# Designing a minibinder for an Lrp/AsnC family regulator

The target is an Lrp/AsnC family transcriptional regulator from a Candidatus Woesearchaeota archaeon.

Target sequence: MAIDEKDLKILEVLKEHAKLSTYKIAKKTLIPVATVHNRIKKLEKEGIISQYTIKTDPKKLGKIVTAYVLIRYHISSWGKTTNREQFKKKLLCLPNIEEIKYITGRFDILLKGHFKDLEDVNNLLLNELRKIPDVGQTETFFVIETVK

Starting binder: GARIRRKLRRLRRLRDRVGDNPNLASAYRFTLEVAKKEGDEADKRFELLAQMLEVQINENEANEEEERRRRRRRRRRRRR

The predicted pose of the binder on its target:
């Protein structure tokens, strides 16, 4: 599984312009069309291209509030691995959440979400998260400005 | 002016609920600086920041209530 400079150039173009034809990718990268085609098939087969997806603008979907939520969970009678998987499943059911990450430090979990308004944020913090057993303290940070 | 005084009164009512929590104090100070600015854009920004601060205050109060409940449960188990 060797990734070379041609593979990287193709991936850079695809990351910015996933809908481009192999012909246009070849033109932008100066790599022959047949080579571009074969390299993309290889990258897909090997799972280096894991999926094709879209990004949306949450504000244009009416979700004008972006927030990060840190969660500390209590170590409970749940010490068993199977209870961790149930906890993950409950996190996956949370509405408006785009990212869920387990992290190191004072908190255990980082959520990122996009919300229609602050009432929806309150509902997450005061209702949805409190329904999940062993969710302890939470700390929320609102995005005021996105620079990059 | 009168608009700045209204914004400062709103923040003063929140000040007691902020308490000594350093994260809430930081959000409070940021919101206070915006409150002191004049203009329609500054007023809109203040309204959003004040609402966000209130969400964070509500979250902190819920955290404290949960901690009190857990301390009461631990005391009942020890007394048995």
């Amino acid at each position: 599984m060797a990734i070379d400079e041609k593979d990287l150039k193709i991936l850079e173009v695809l990351k910015e312009h996933a809908k481009l034809s192999t012909y246009k990718i070849a033109k932008k990268t100066l790599i022959p069309v047949a080579t571009v085609h074969n390299r993309i098939k290889k990258l897909e087969k090997e799972g280096i291209i894991s999926q094709y997806t879209i990004k949306t603008d949450p504000k244009k979907l009416g979700k004008i509030v972006t927030a990060y939520v840190l969660i500390r969970y209590h170590i409970s009678s749940w010490g068993k691995t199977t209870n961790r998987e149930q906890f993950k499943k409950k996190l996956l059911c949370l509405p408006n959440i785009e990212e869920i990450k387990y992290i190191t430090g004072r908190f255990d979990i980082l959520l990122k979400g996009h919300f229609k308004d602050l009432e929806d944020v309150n509902n997450l913090l005061l209702n949805e998260l409190r329904k999940i057993p062993d969710v302890g303290q939470t700390e929320t940070f609102f995005v005021i400005e996105t620079v990059k | 002016g009168a608009r700045i005084r209204r914004k400062l009164r709103r923040l003063r009512r929140l000040r007691d609920r902020v308490g000594d929590n350093p994260n809430l104090a930081s959000a409070y100070r940021f919101t206070l600086e915006v409150a002191k600015k004049e203009g329609d854009e500054a007023d809109k920004r203040f309204e959003l920041l004040a609402q966000m601060l209130e969400v964070q205050i509500n979250e902190n109060e819920a955290n404290e209530e949960e901690e009190r409940r857990r301390r009461r449960r631990r005391r009942r188990r020890r007394r048995r």

Every structure and every shift in binding described here comes from prediction, not experiment.

## Round 1: A2R, R15A, N58Q

The baseline, meaning the best binder so far, begins as the starting design. How does it respond to A2R and R15A in helix 1 and N58Q in helix 3?

Prediction: Computed binding goes down. Binder positions 2 and 15 make no lasting contact before or after, and Q58, like N58, only grazes the target's N122 and L126. The contacts do not explain the loss, and the baseline stays.

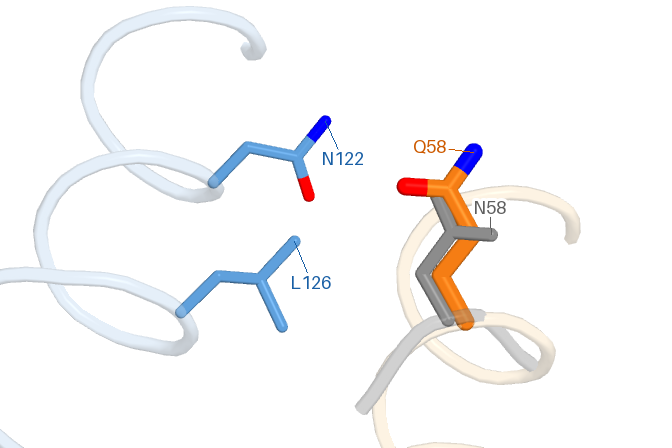
N58Q beside target N122 and L126, with the old side chain gray, the new one orange and target residues blue. These views use one predicted model apiece and draw its polar contacts as dashes; some don't hold up in repeat predictions, and the text doesn't count them.

## Round 2: F30L, N58D, E59Q

What follows from F30L in helix 2 with N58D and E59Q in helix 3?

Prediction: The variant falls far behind in the prediction, with no reliable placement on the target. In the baseline, binder F30 rests against target I144. Binder E59 lies against target L125 and the T138–T140 strand, hydrogen bonding to T138, T140 and the backbone of E139 and T140. Glutamine replaces a hydrogen-bond acceptor with a donor and could upset that network, though the three substitutions cannot be separated.

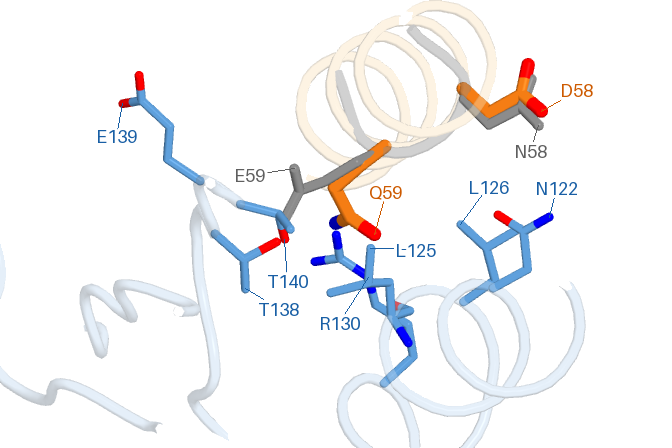
E59Q and N58D overlaid on the baseline pose, near target N122, L125, L126 and T138–T140.

## Round 3: M52W

What does tryptophan do in place of methionine in helix 3?

Prediction: It brings a large predicted loss. Binder M52 nestles against the target's hydrophobic L118 and F142, whereas the W52 variant finds no convincing pose. Both side chains are hydrophobic, so shape is the likely difficulty: a flexible methionine can fit where a broad, rigid ring may not.

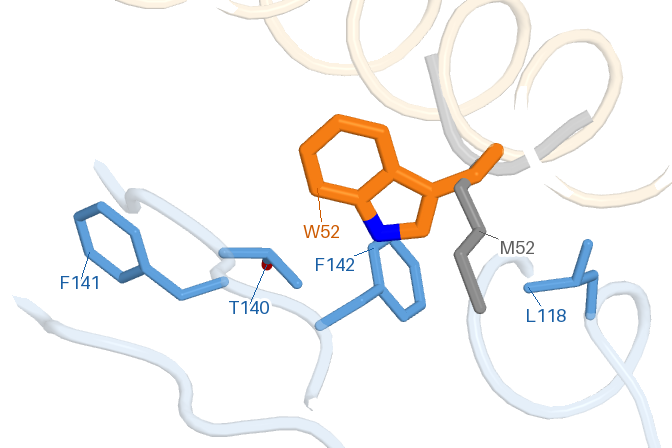
M52W superimposed on the baseline pose, with target L118 and T140–F142.

## Round 4: N23K, E59T, N63Y

How does N23K in helix 2 fare alongside E59T and N63Y in helix 3?

Prediction: The binder is much less likely to bind, by the model, and its position becomes uncertain. In the baseline, binder N23 hydrogen bonds to target E139, while binder N63 touches target Q137 and bonds to R130 and the T138 backbone. Threonine is probably too short to replace E59, but with several polar anchors altered, none can be blamed alone.

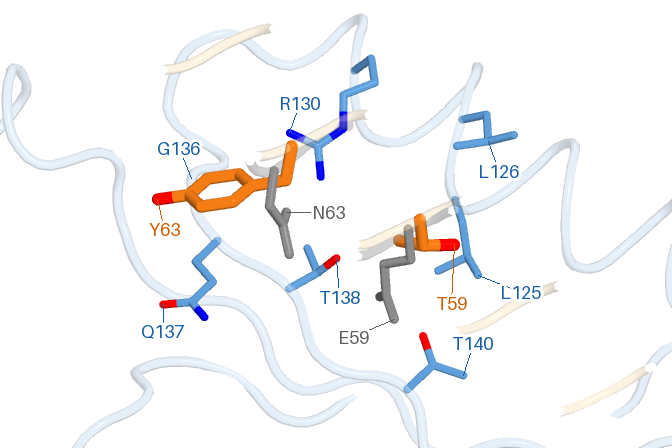
E59T and N63Y with target L125, L126, R130, G136–T138 and T140.

## Round 5: F30L, R45M

What happens when F30L is paired with R45M in helix 3?

Prediction: Computed binding is about level, and the baseline is kept. Binder L30 only brushes target I144, where F30 sat firmly, and M45 loses the faint contact R45 had with it. This loop residue appears to contribute little, which also makes F30L an unlikely cause of the loss in round 2.

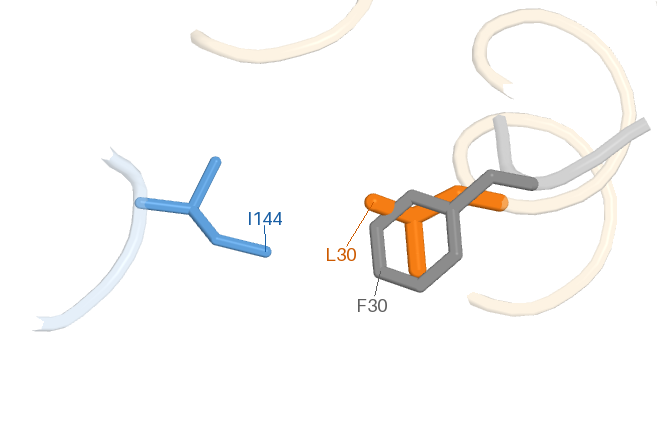
F30L next to target I144.

## Round 6: E59Y

What is the effect of tyrosine at position 59 on its own?

Prediction: Computed binding drops sharply, and no dependable pose remains. This substitution isolates binder E59. Tyrosine's single hydroxyl on a bulky ring presumably cannot reproduce the carboxylate's hydrogen bonds along the target's T138–T140 strand.

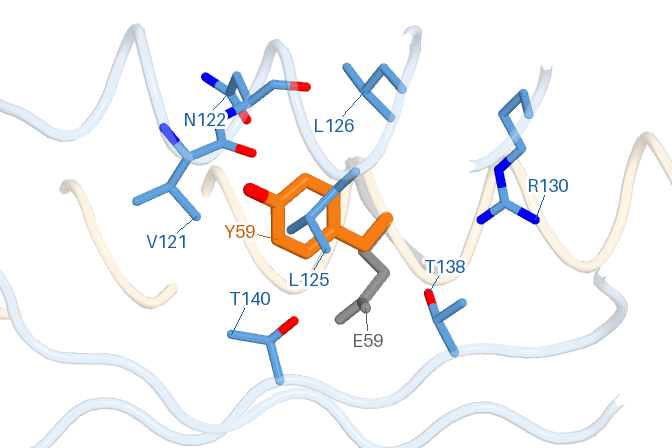
E59Y laid over the baseline pose, among target V121, N122, L125, L126, R130, T138 and T140.

## Round 7: L48F, E59L

How do L48F and E59L, both in helix 3, compare with the baseline?

Prediction: They come out far behind in the prediction, without a trustworthy pose. Binder L48 has only a glancing contact with target L118 to lose. Leucine at 59 might suit target L125, but its side chain cannot hydrogen bond to the strand, a plausible cause even though L48F may contribute.

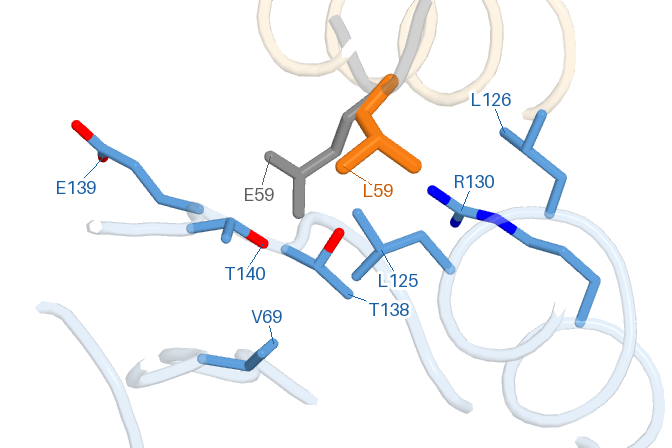
E59L placed on the baseline pose, near target V69, L125, R130 and T138–T140.

## Round 8: N23R, M52Y, E59W

Where do arginine at 23, tyrosine at 52 and tryptophan at 59 leave the binder?

Prediction: The result is a large predicted loss, with no settled binding position. Binder R23 could in principle pair with target E139. However, rings now replace both M52, beside target L118 and F142, and E59, beside the strand. Either could be enough, judging from rounds 3 and 6.

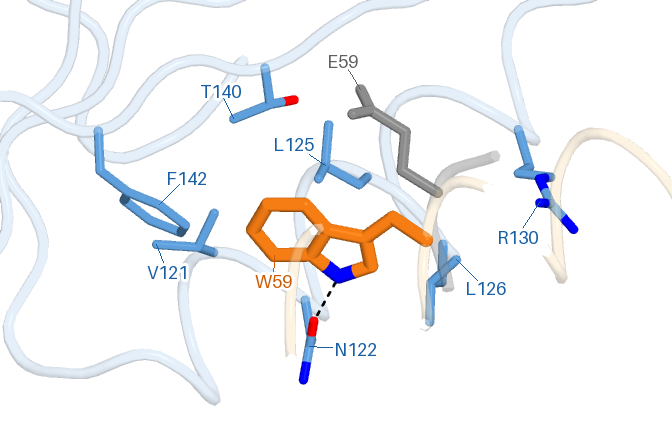
E59W with target V121, N122, L125, L126, R130, T140 and F142.

## Round 9: N23H

What does histidine at position 23 of helix 2 do?

Prediction: Computed binding goes up, and N23H joins the baseline. Binder N23 touched and hydrogen bonded to target E139. H23 gives up that bond but keeps the contact, adds one with F141 and bonds to the T140 backbone. A small polar ring seems well suited to a spot offering both an aromatic neighbor and an accessible strand backbone.

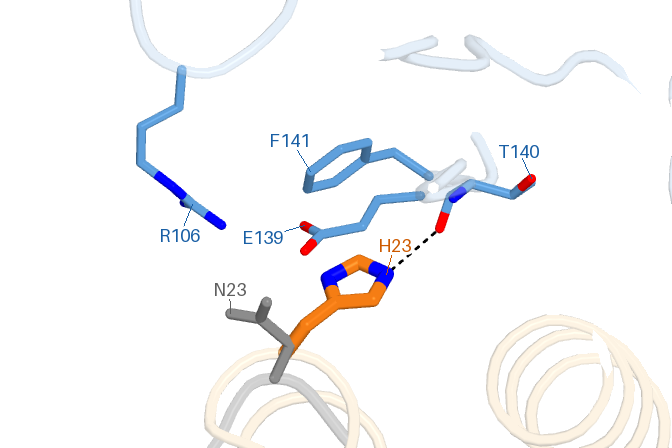
N23H with target R106, E139, T140 and F141.

## Round 10: F30R, E66Q

How does F30R in helix 2 combine with E66Q in helix 3?

Prediction: The pair comes out ahead in the prediction, and both are carried forward. Binder R30 lies against target I144 as F30 did. Where binder E66 merely skimmed target V135, Q66 hydrogen bonds to its backbone and to R130. An amide can both donate and accept hydrogen bonds, which may explain the gain, although neither substitution is tested alone.

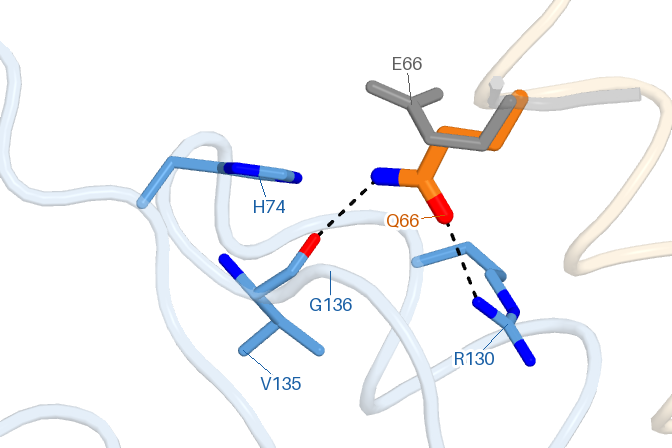
E66Q with target H74, R130, V135 and G136.

## Round 11: R69E

What comes of reversing the charge at position 69 in helix 3?

Prediction: The binder is about as likely to bind as before, by the model, so the baseline stands. Neither R69 nor E69 keeps up a contact with the target, consistent with charge mattering little here.

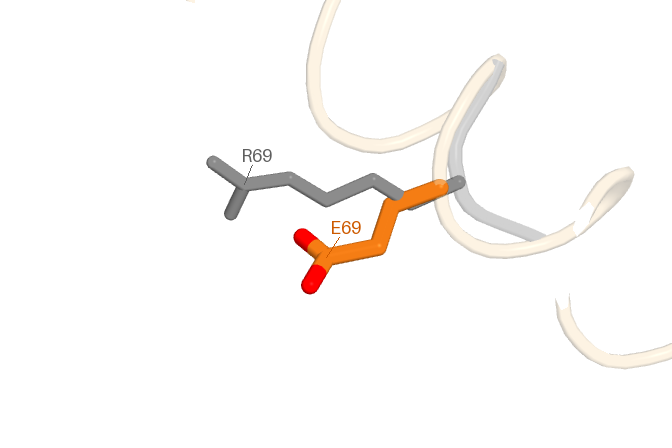
R69E, with no target residue near enough to draw.

## Round 12: Q56E

What happens when glutamine 56 in helix 3 becomes glutamate?

Prediction: This is a predicted loss. Binder E56 still meets target F142 but lacks the hydrogen bond from Q56 to the T140 backbone. Elsewhere, binder H23 gains a bond to target E139, and binder R30 leaves target I144. Beyond the missing bond, a negative charge may be costly beside an aromatic ring and backbone carbonyls.

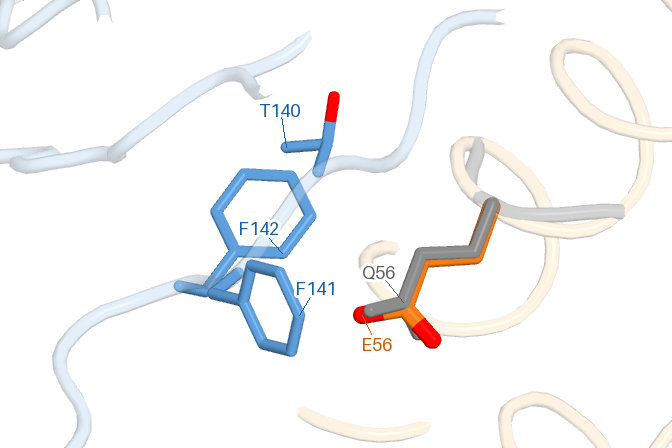
Q56E beside target T140, F141 and F142.

## Round 13: L48Y, E59H

How does the baseline take L48Y together with E59H?

Prediction: Computed binding falls steeply, and the binder cannot be placed with confidence. Its L48 was only at the fringe of target L118. Histidine can hydrogen bond, but probably lacks the geometry E59 presents to the target strand. The share due to L48Y is unknown.

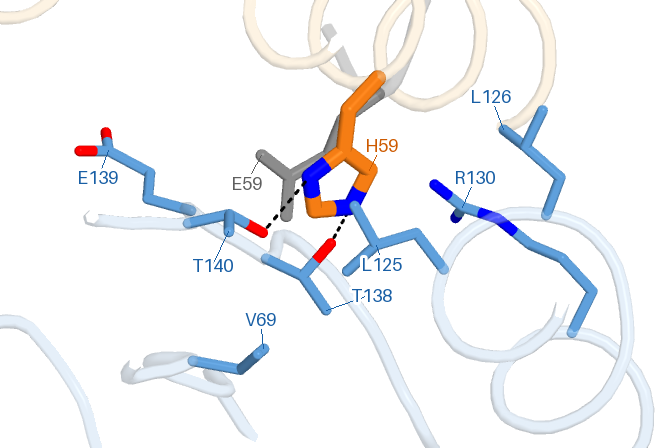
E59H with target V69, L125, L126, R130 and T138–T140.

## Round 14: Q56M, N58Q, R69E

What do Q56M, N58Q and R69E, all in helix 3, do together?

Prediction: They give a predicted gain, and all three enter the baseline. Binder M56 keeps the contact with target F142 while losing the bond to the T140 backbone. Binder Q58 still just grazes target N122 and L126, and E69 has no lasting contact.

Methionine's hydrophobic fit to F142 is a plausible, unisolated explanation. Since M56 and E56 lose the same bond, charge may better explain round 12.

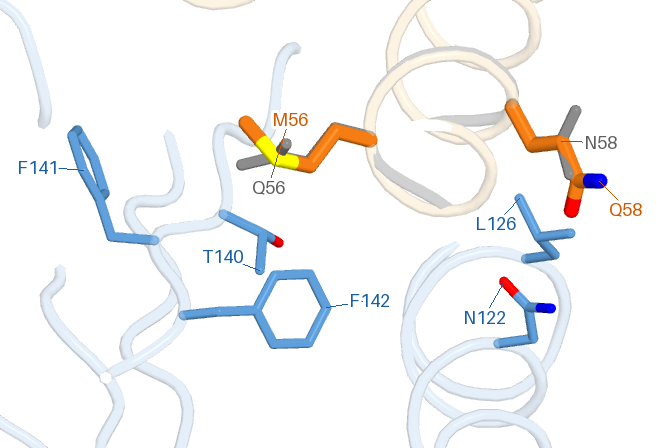
Q56M and N58Q with target N122, L126 and T140–F142.

## Round 15: E59D, R70L

What results from E59D and R70L in helix 3?

Prediction: The variant is far less likely to bind, by the model. Binder D59 still touches target L125, bonds to T138 and gains a salt bridge and a backbone hydrogen bond with R130, but it loses E139 and T140. Binder L70 gives up the contact and hydrogen bond R70 made with target H74. A new bond from binder N63 to target T138 does not compensate. Aspartate appears too short to span the strand, though R70L may add to the loss.

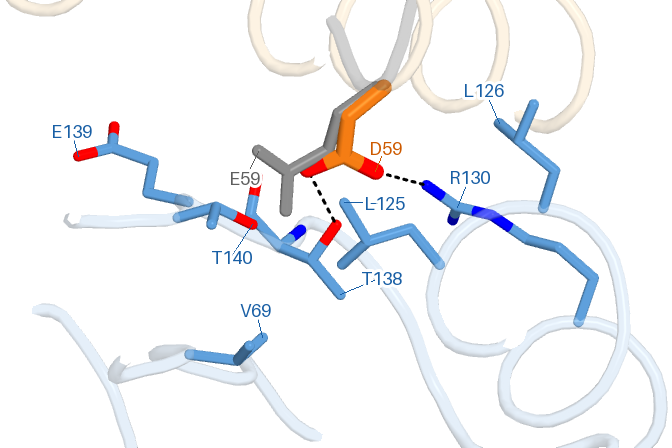
E59D with target V69, L125, L126, R130 and T138–T140.

## Round 16: M52R, E59D

How does E59D fare with M52R as its partner?

Prediction: The predicted loss is again large. Binder R52 retains the contacts with target L118 and F142 and adds a hydrogen bond to the V143 backbone, though it brings charge to a hydrophobic patch. Binder D59 again trades target E139 and T140 for R130. Both aspartate variants suggest that the right charge is insufficient without glutamate's reach.

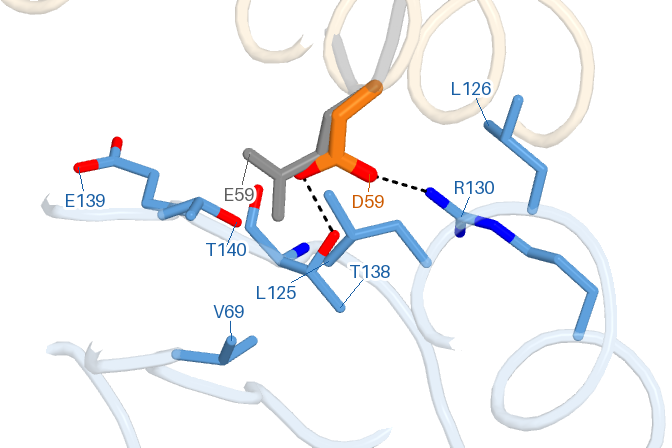
E59D amid target V69, L125, L126, R130 and the T138–T140 strand.

## Round 17: H23N, Q66S

What happens with asparagine back at position 23 and serine at 66?

Prediction: The variant comes out behind in the prediction. Binder N23 touches target F141 but loses the E139 contact and the T140 backbone bond. The shorter binder S66 scarcely reaches target R130 and bonds to neither it nor V135. Both changes probably contribute, in line with rounds 9 and 10.

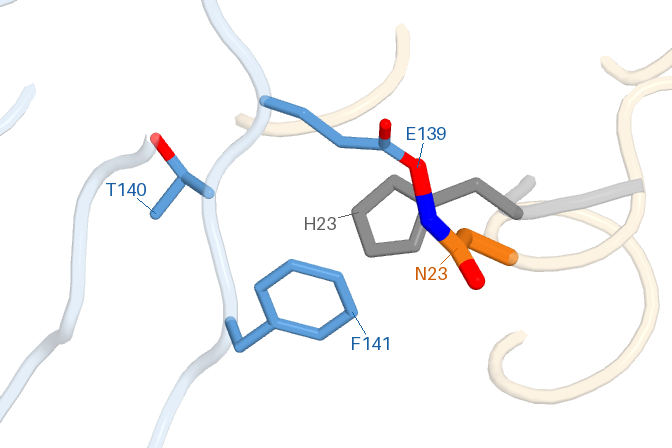
H23N beside target E139, T140 and F141.

## Round 18: A62R

What does arginine do in place of alanine 62 in helix 3?

Prediction: Computed binding goes down. Binder A62 lightly touches target L126 and R130. R62 presses against both, but puts a positive charge near R130, and binder N63 and Q66 lose their hydrogen bonds to that residue. Repulsion and crowding likely outweigh the added contact.

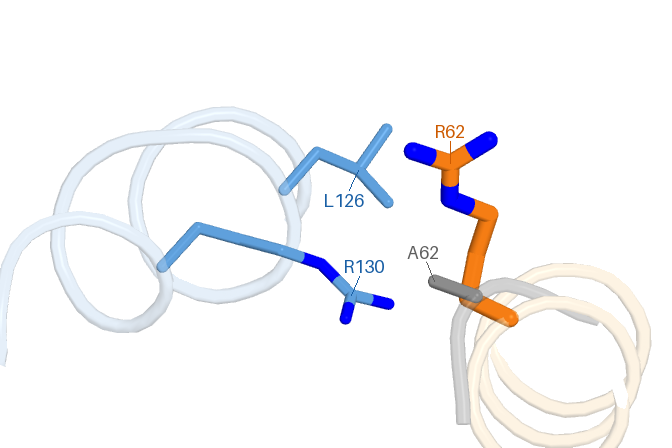
A62R next to target L126 and R130.

## What this target wants from a binder

The best design is the round 14 baseline, which carries N23H, F30R, Q56M, N58Q, E66Q and R69E. It comes out far ahead of the start in the prediction, with a confidently modelled interface.

Final binder: GARIRRKLRRLRRLRDRVGDNPHLASAYRRTLEVAKKEGDEADKRFELLAQMLEVMIQENEANEEQERERRRRRRRRRRR

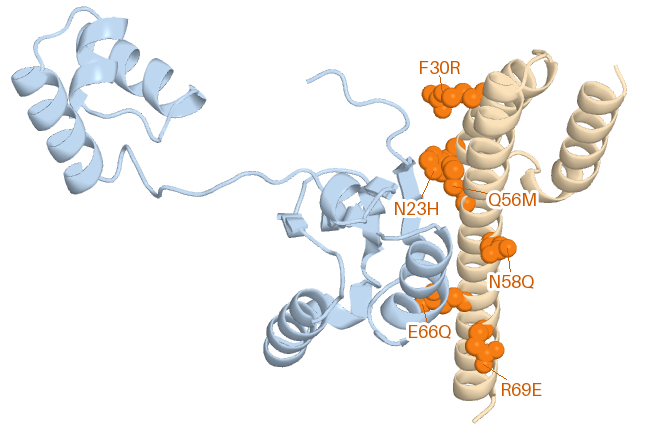
The final complex, with the target pale blue, the binder pale orange and side chains that differ from the start as orange spheres.

Above all, the predictions favor glutamate at binder position 59, with the length and hydrogen-bond acceptors to engage the target's T138–T140 strand. Every variant replacing it shows a large predicted loss, though only tyrosine is tried alone. A small polar ring, histidine at binder 23, adds to the hold on that strand and on F141.

Against the target's L118 and F142, the favored design places flexible or compact, uncharged side chains: M52, V55 and M56, with Q51 alongside. Farther along helix 3, binder amides N63 and Q66 bond to target R130 and nearby backbone, and binder R70 meets target H74. Binder positions 30 and 69 appear tolerant.

The predictions argue against bulky rings at binder 52, negative charge at 56, positive charge at 62 beside target R130, and any shortening or replacement of E59.